The target is an antibiotic biosynthesis monooxygenase from Thermincola, or possibly one domain of it. Its site is a largely helical surface that mixes charged and hydrophobic side chains.

Target sequence: MIISIGRLVFKPGMEAKGLETVFENSALGAEQKGCLEATVLQNLDNPAEVLLISKWQDQVSYSNAITNLKRDPKARRLFLKVLPQLEKQPTYASYKILPT

The binder is an antibody Fv, with heavy (HC) and light (LC) chains each numbered sequentially.

Starting design: VH: DVQLQESGPSLVKPSQTLSLTCSVTGDFKHNWSWSWIRKFPGNRLEYMGYVGAVGLAEYNPSLKSRISITRDTSKNQYYLDLNSVTTEDTATYYCANSDLTYWGQGTLVTVSA VL: DIVLTQSPATLSVTPGNSVSLSCRASQSISSFLHWYQQKSHESPRLLIKYASTLESGIPSRFSGSGSGTDFTLSINSVETEDFGMYFCQQPLDDIYTFGGGTKLEIK

Here is the predicted structure of the unmutated complex.
């Protein structure tokens, strides 16, 4: 299982518009084959910071989803829409779930 | 599989507010945006606007002074209010998801004295 | 404001023949054009997304082509269930617009 975490920080005054764009992007990601969960978290101490968290069945499904989204016209439009709403460039990382 | 159902009055008098409800069931997500569309006599479609996951709405400029689209997330219901209606607002009203892939059945609203 | 112009307004066809419906945009919309079918007393049904991608469950006799400003919906070997209204729609702007529609009717 793979967890993807994207971190976005919105410009002052863009938090609500940014969240709307992020929710549309999260919904598009959730439609991809192998996506088990998609969640948007807001930092309680800094409402301008959000995390996009998605859970994927395996690394293959995650890699396929990234390839599909890079080609998807809607995904590219949403990315271009969110860029001017951000204080800084978003960061993304992927993680495997370790046994506990 | 997502189902949408419009409900509200079928007859509204001129100058009143047209109020419709969209109820959503099935495999939808709470972060989806929801749209209202209407079809006039003569088969012209007009996109009226949408409401997003955080409650922000965007409206067709032709309706901006008269329209309100809101949501109640706890009820999975989405609302259209159109103020100061005239006979030209007679149409079939649809709700849909933002991609316009799931549509309600539509409800005919007649504006008549 | 992006205006979509559909032609012809009405198209009469004998079942089994093929037809093409036109949609023209007032400015380039790249591939951001969808096609819908609406039969009497039904809601619109998505046929083609992003100019040429067939929606799941739609018969392969439907196809779409075009980019920029000129788009075409083609129906090979029209069946009796295909008669009704056809609309193009642009999803490029936040506020969508539709074409005026083409009525496909039996000749």
């Amino acid at each position: 299982m793979i967890i993807s975490i994207g971190r976005l920080v919105f410009k002052p005054g863009m938090e609500a518009k940014g969240l709307e764009t992020v929710f549309e992007n999260s919904a598009l990601g959730a439609e991809q084959k192998g996506c088990l969960e998609a969640t948007v978290l807001q930092n309680l101490d800094n409402p301008a910071e959000v995390l996009l968290i998605s859970k994927w069945q395996d690394q293959v499904s995650y890699s396929n989803a990234i390839t599909n989204l890079k080609r998807d016209p809607k995904a590219r439009r949403l990315f271009l829409k969110v860029l001017p709403q951000l204080e800084k460039q978003p960061t993304y990382a992927s993680y495997k779930i370790l046994p506990t | 599989d997502v189902q949408l159902q419009e409900s509200g009055p079928s007859l509204v008098k001129p100058s009143q507010t047209l109020s419709l409800t969209c109820s959503v069931t099935g495999d939808f997500k709470h972060n989806w945006s929801w749209s209202w569309i209407r079809k006039f006599p003569g088969n012209r479609l007009e996109y009226m606007g949408y409401v997003g996951a955080v409650g922000l709405a965007e409206y067709n400029p032709s309706l901006k002074s008269r329209i309100s689209i809101t949501r109640d997330t706890s009820k999975n219901q989405y609302y259209l209010d159109l103020n100061s209606v005239t006979t030209e607002d007679t149409a079939t009203y649809y709700c849909a998801n933002s991609d316009l892939t799931y549509w309600g059945q539509g409800t005919l609203v007649t504006v008549s004295a | 404001d992006i205006v979509l112009t559909q032609s012809p307004a009405t198209l009469s066809v004998t079942p089994g023949n093929s037809v093409s419906l036109s949609c023209r945009a007032s400015q380039s919309i790249s591939s951001f054009l969808h096609w819908y079918q609406q039969k009497s007393h039904e809601s619109p049904r998505l046929l083609i997304k992003y100019a040429s991608t067939l929606e799941s469950g739609i018969p392969s006799r439907f196809s779409g082509s075009g980019s920029g400003t000129d788009f075409t919906l083609s129906i090979n070997s029209v069946e009796t269930e295909d008669f009704g209204m056809y609309f193009c729609q642009q999803p490029l702007d936040d506020i969508y617009t539709f074409g005026g529609g083409t009525k496909l009717e039996i000749k």

All structures and outcomes here are computed, and none has been measured. Each variant is compared with the template, the best design so far, initially the starting design.

## Variant 1

HC Asn31Tyr + HC Leu56Gly leaves predicted affinity about level, and the template stays. Tyr31 loses asparagine's packing and backbone hydrogen bond with target Phe23. Gly56 keeps a backbone hydrogen bond to target Glu20 but sheds leucine's packing. New contacts, HC His30 on target Ala30 and HC Trp32 on Phe23, may compensate.

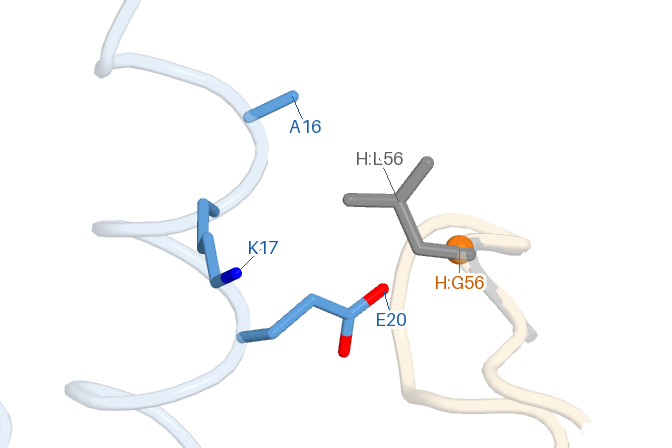
HC Leu56Gly beside target Ala16, Lys17 and Glu20, with the old side chain gray, the new orange and target residues blue. The close-ups each come from a single predicted structure, whose polar contacts are dashed; the discussion ignores those that don't recur across predictions.

## Variant 2

With HC Tyr50Gly + HC Asp99Lys, computed binding goes down sharply. In the template, Tyr50 grazes target Lys81, while Asp99 forms a salt bridge with target Lys74 but lies near the like-charged target Glu31. No reliable pose emerges to separate the edits' effects.

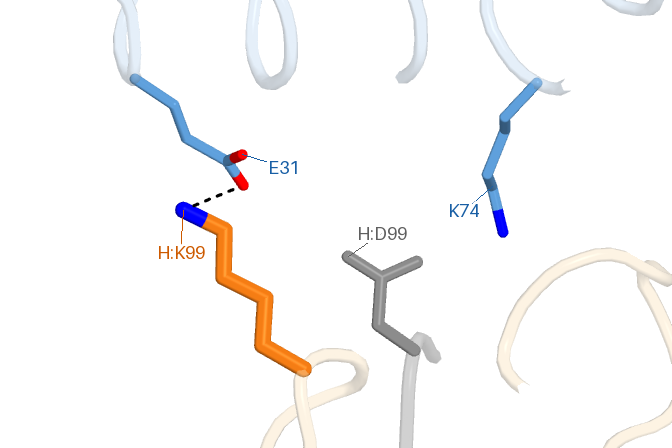
HC Asp99Lys with target Glu31 and Lys74.

## Variant 3

HC Asn31Thr + HC Asp99Ser is inferior by the score. Threonine may not reproduce asparagine's hydrogen bond to target Phe23, and neutral serine cannot form the salt bridge to target Lys74. The pose is too uncertain to say which matters.

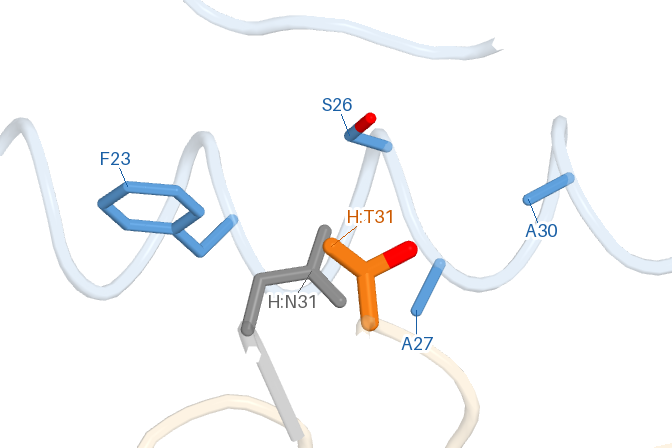
HC Asn31Thr with target Phe23, Ser26, Ala27 and Ala30.

## Variant 4

Predicted affinity falls steeply with HC Tyr50Val + HC Leu56Ser, and no dependable pose is found. Serine replaces a leucine that lay against target Ala16, Lys17 and Glu20. Since variant 1 tolerates glycine there, suspicion falls on losing the tyrosine ring, though neither edit is isolated.

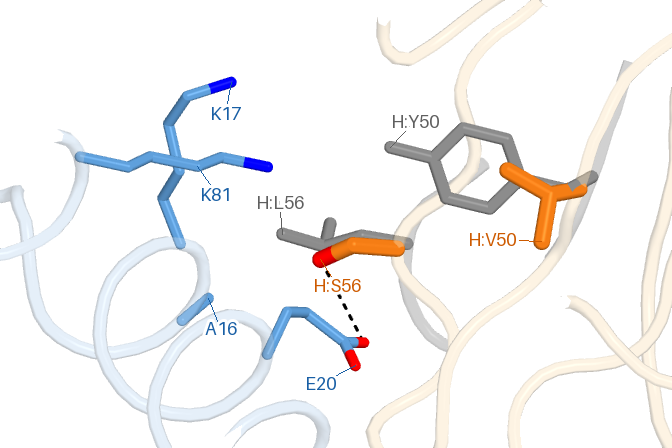
HC Leu56Ser + HC Tyr50Val with target Ala16, Lys17, Glu20 and Lys81.

## Variant 5

HC Gly52Ser + LC Pro91Val is far inferior by the score. The original residues only brush target Glu20 and Arg77, respectively, and the variant cannot be placed reliably. Glycine and proline have unusual backbone preferences, so either edit may reshape a loop.

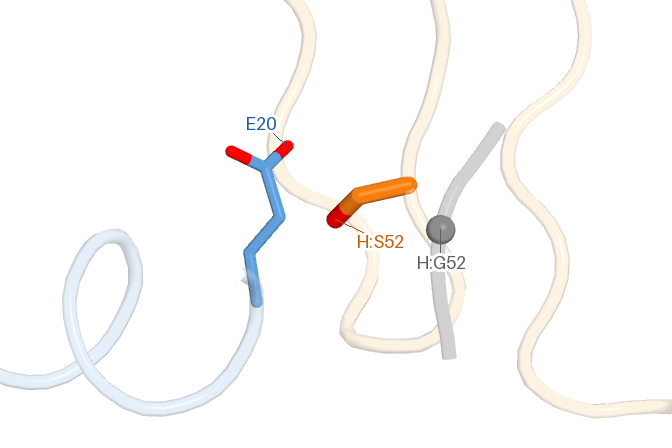
HC Gly52Ser beside target Glu20.

## Variant 6

With HC Leu56Val + LC Phe32Tyr, predicted affinity rises, and both edits enter the template. Valine retains packing on target Ala16 and Glu20 and the backbone hydrogen bond to Glu20, but not the Lys17 contact. Tyrosine preserves the ring's packing on target Pro73 and Arg77 and adds a hydrogen bond to the Pro73 backbone. That bond is a plausible source of the gain, but the edits share the credit.

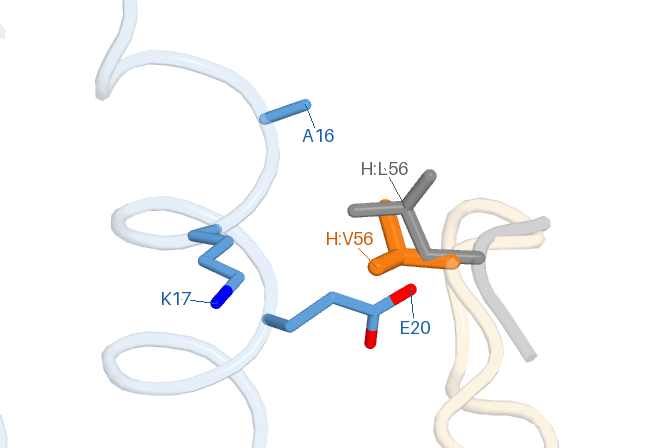
HC Leu56Val with target Ala16, Lys17 and Glu20.

## Variant 7

Computed binding goes down with HC Tyr50Lys + HC Val56Asp. The pose shifts, and salt bridges form from Lys50 to target Glu24 and from HC Glu58 to target Lys81. However, Asp56 touches only target Lys17, and both it and HC Gly55 lose their backbone hydrogen bonds to target Glu20. A carboxylate probably sits poorly so near that glutamate.

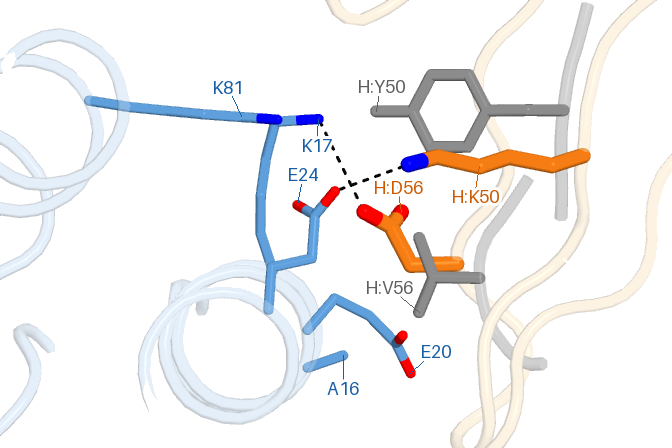
HC Val56Asp + HC Tyr50Lys with target Ala16, Lys17, Glu20, Glu24 and Lys81.

## Variant 8

HC Val54Ile is roughly equal by the score and is not adopted. Isoleucine keeps valine's contacts with target Glu20 and Phe23 and also reaches Ala16 and Leu19. HC Asn31 meanwhile leaves target Ala27, perhaps offsetting the extra hydrophobic packing.

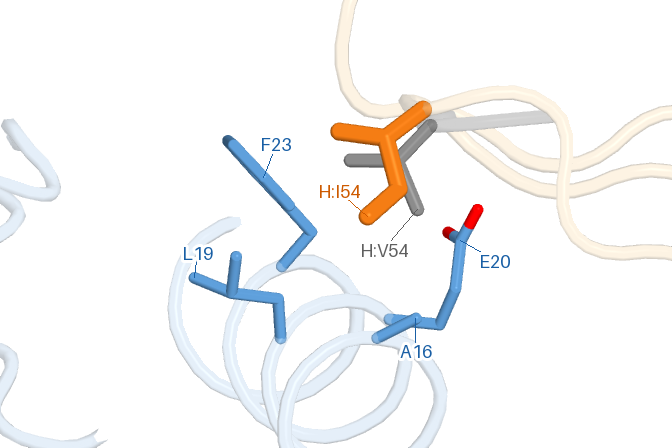
HC Val54Ile with target Ala16, Leu19, Glu20 and Phe23.

## Variant 9

For HC Ser33Glu + LC Leu92Phe, predicted affinity falls a long way. Ser33 lay just within reach of target Glu24, and Leu92 of target Arg77. Charge repulsion at the first position or crowding at the second could be responsible, but no trustworthy pose settles it.

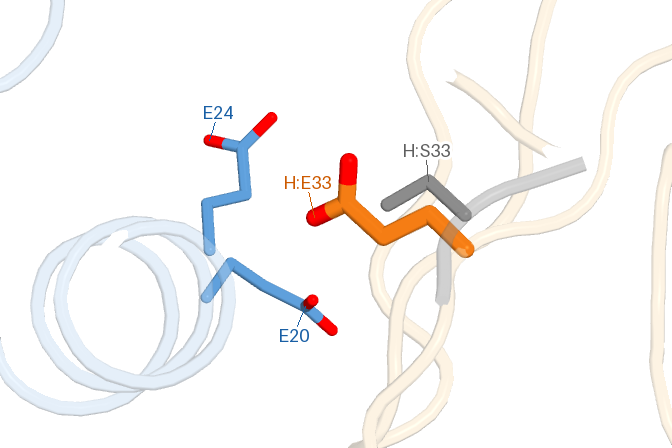
HC Ser33Glu near target Glu20 and Glu24.

## Variant 10

HC Glu58Tyr makes computed binding go down. A salt bridge to target Lys17 becomes simple packing, and HC Asn31 loses target Ala27. In this pose, an opposite charge seems a better partner for the lysine than a ring.

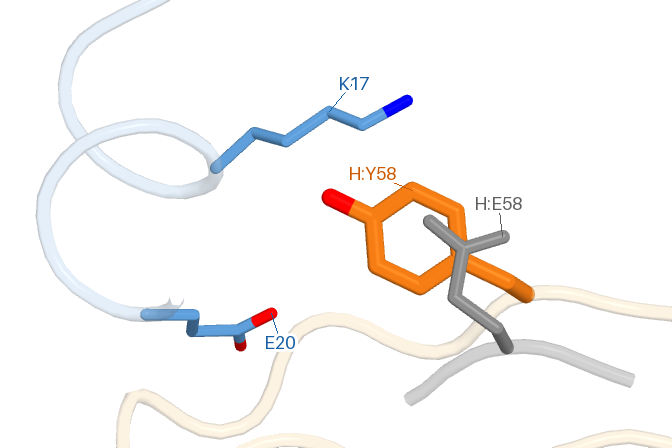
HC Glu58Tyr with target Lys17 and Glu20.

## Variant 11

HC Val54Gln is inferior by the score. Glutamine keeps valine's contacts with target Glu20 and Phe23, but HC Asn31 and HC Ala53 both lose Phe23, and Asn31 also loses target Ala27. A branched hydrophobic residue, valine or isoleucine, may hold these neighbors in place better than a flexible polar one.

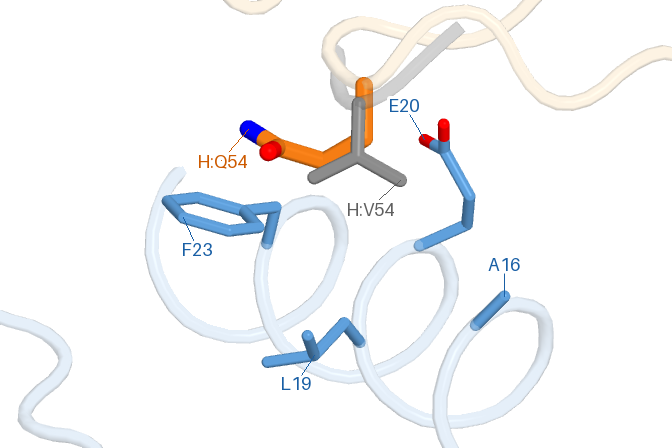
HC Val54Gln with target Ala16, Leu19, Glu20 and Phe23.

## Variant 12

Predicted affinity falls sharply with HC Asn31Arg + HC Gly55Leu, leaving no credible pose. Asn31 had rested on target Phe23 and Ala27, and the Gly55 backbone had bonded to target Glu20. Both replacements are bulkier, and either could obstruct this close approach.

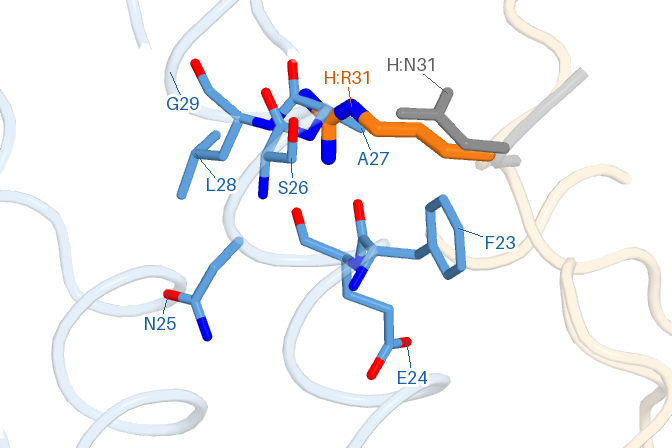
HC Asn31Arg, laid onto the earlier pose, with target Phe23 through Gly29.

## Variant 13

HC Gly55Trp alone is far inferior by the score. The complex becomes too uncertain to read. Bonding to target Glu20 through this backbone may require a turn that glycine adopts easily and large residues do not.

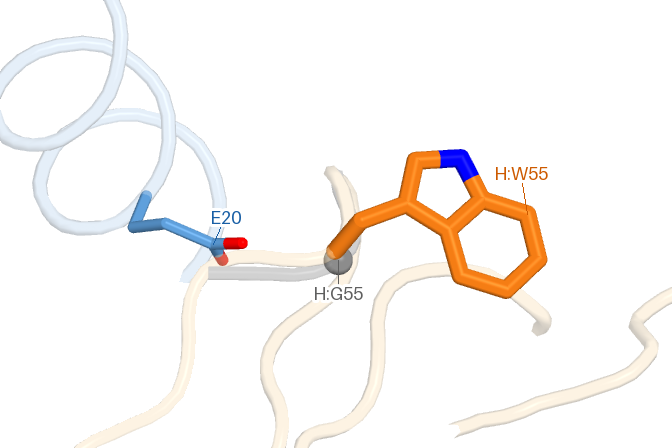
HC Gly55Trp, laid onto the earlier pose, beside target Glu20.

## Variant 14

With HC Gly52Leu, computed binding goes down steeply and the pose is unresolved. Glycine's faint contact with target Glu20 explains little. Taken with variant 5, the result suggests that this loop position has no room for a side chain.

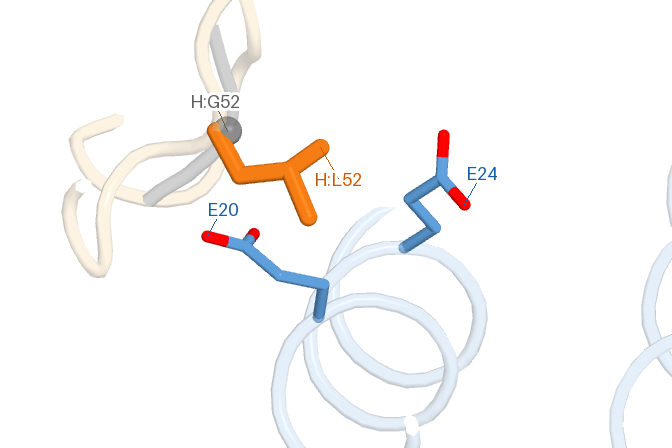
HC Gly52Leu, laid onto the earlier pose, with target Glu20 and Glu24.

## Variant 15

LC Tyr32Met brings a large fall in predicted affinity, with no reliable pose. Methionine lacks both the ring that lay on target Pro73 and Arg77 and the hydroxyl suited to bonding with the Pro73 backbone. Because phenylalanine supported a pose in the starting design, the ring is probably the greater loss.

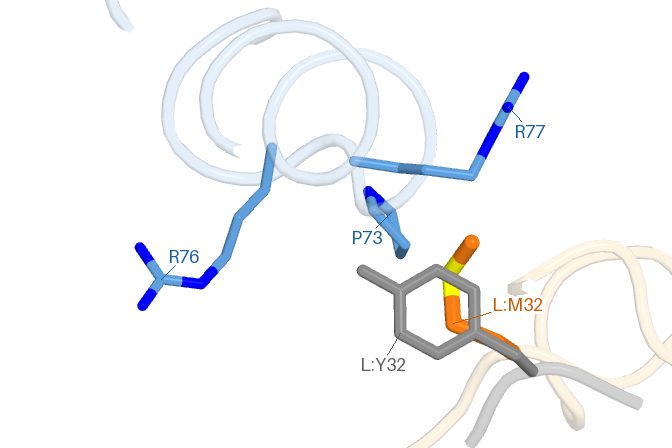
LC Tyr32Met with target Pro73, Arg76 and Arg77.

## Variant 16

HC Asp99Lys is far superior by the score and joins the template. Aspartate's salt bridge to target Lys74 gives way to one between the new lysine and target Glu31, likely a better charge match. The pose shifts: HC Val54 trades target Phe23 for Ala16, HC Val56 gains target Lys17, and LC Ser30 meets target Pro73. HC Glu58 loses its salt bridge, and HC Asn31 leaves target Ala27.

Variant 2 contained the same edit, which points to HC Tyr50Gly as the liability there, although the templates differ.

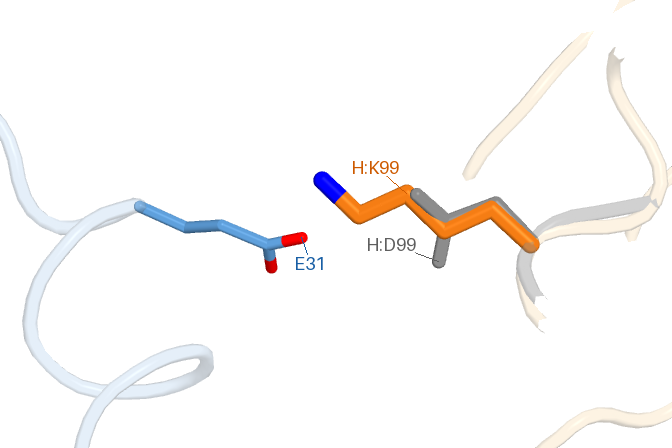
HC Asp99Lys with target Glu31, the old binder laid onto the new pose.

## Variant 17

Computed binding goes down heavily with HC Gly52Ser + LC Pro91Leu, and no pose is convincing. Gly52 skims target Glu20, while Pro91 now makes a backbone hydrogen bond to target Lys74. Either loop could be disturbed, though the result again fits a need for glycine at HC 52.

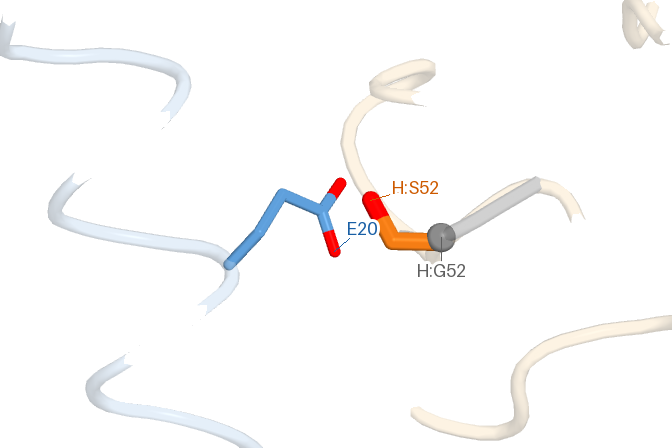
HC Gly52Ser, laid onto the earlier pose, beside target Glu20.

## Variant 18

With HC Val56Gly, predicted affinity falls. The backbone hydrogen bond to target Glu20 survives, but packing on Ala16, Lys17 and Glu20 disappears. This isolated edit suggests that the packing is useful, and that the accompanying edit in variant 1 may have masked a similar loss.

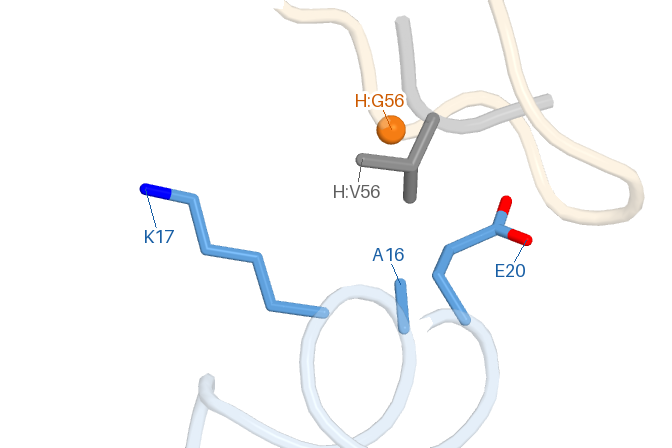
HC Val56Gly with target Ala16, Lys17 and Glu20.

## What the target wants

The best design is variant 16, carrying HC Leu56Val + HC Asp99Lys + LC Phe32Tyr. It is far superior to the start by the score, and its predicted interface is moderately confident.

Final design: VH: DVQLQESGPSLVKPSQTLSLTCSVTGDFKHNWSWSWIRKFPGNRLEYMGYVGAVGVAEYNPSLKSRISITRDTSKNQYYLDLNSVTTEDTATYYCANSKLTYWGQGTLVTVSA VL: DIVLTQSPATLSVTPGNSVSLSCRASQSISSYLHWYQQKSHESPRLLIKYASTLESGIPSRFSGSGSGTDFTLSINSVETEDFGMYFCQQPLDDIYTFGGGTKLEIK

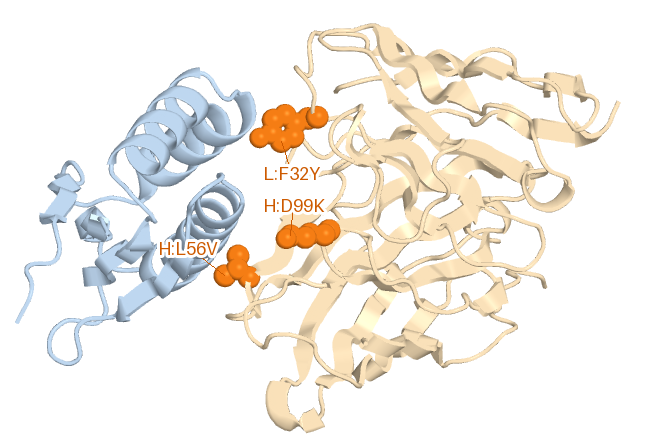
The final complex, with the target pale blue, the binder pale orange and side chains that differ from the start as orange spheres.

The predictions favor a compact loop at HC 53 to 56 that offers backbone hydrogen bonds to target Glu20. Glycines suit HC 52 and 55. Valine or isoleucine at HC 54 and valine at HC 56 suit the nonpolar surface around target Ala16 and Leu19, while HC Asn31 and Ala53 cover target Phe23.

They also favor lysine at HC 99, facing target Glu31, which LC Tyr50 hydrogen-bonds as well. LC 32 calls for an aromatic ring, and its tyrosine finally lies against target Asp72, Pro73 and Lys74, bonding to Asp72. The backbones of LC Pro91 and Leu92 engage Lys74, and LC Asp93 and Asp94 pair with target Arg77 and Lys81, though these aspartates were never varied.

The changes to avoid are added bulk at the two glycines, a flexible polar residue at HC 54, a bare backbone at HC 56 and loss of the ring at LC 32. Replacing HC Tyr50 or placing acids near target Glu20 and Glu24 also looks unfavorable, though that evidence comes only from paired edits.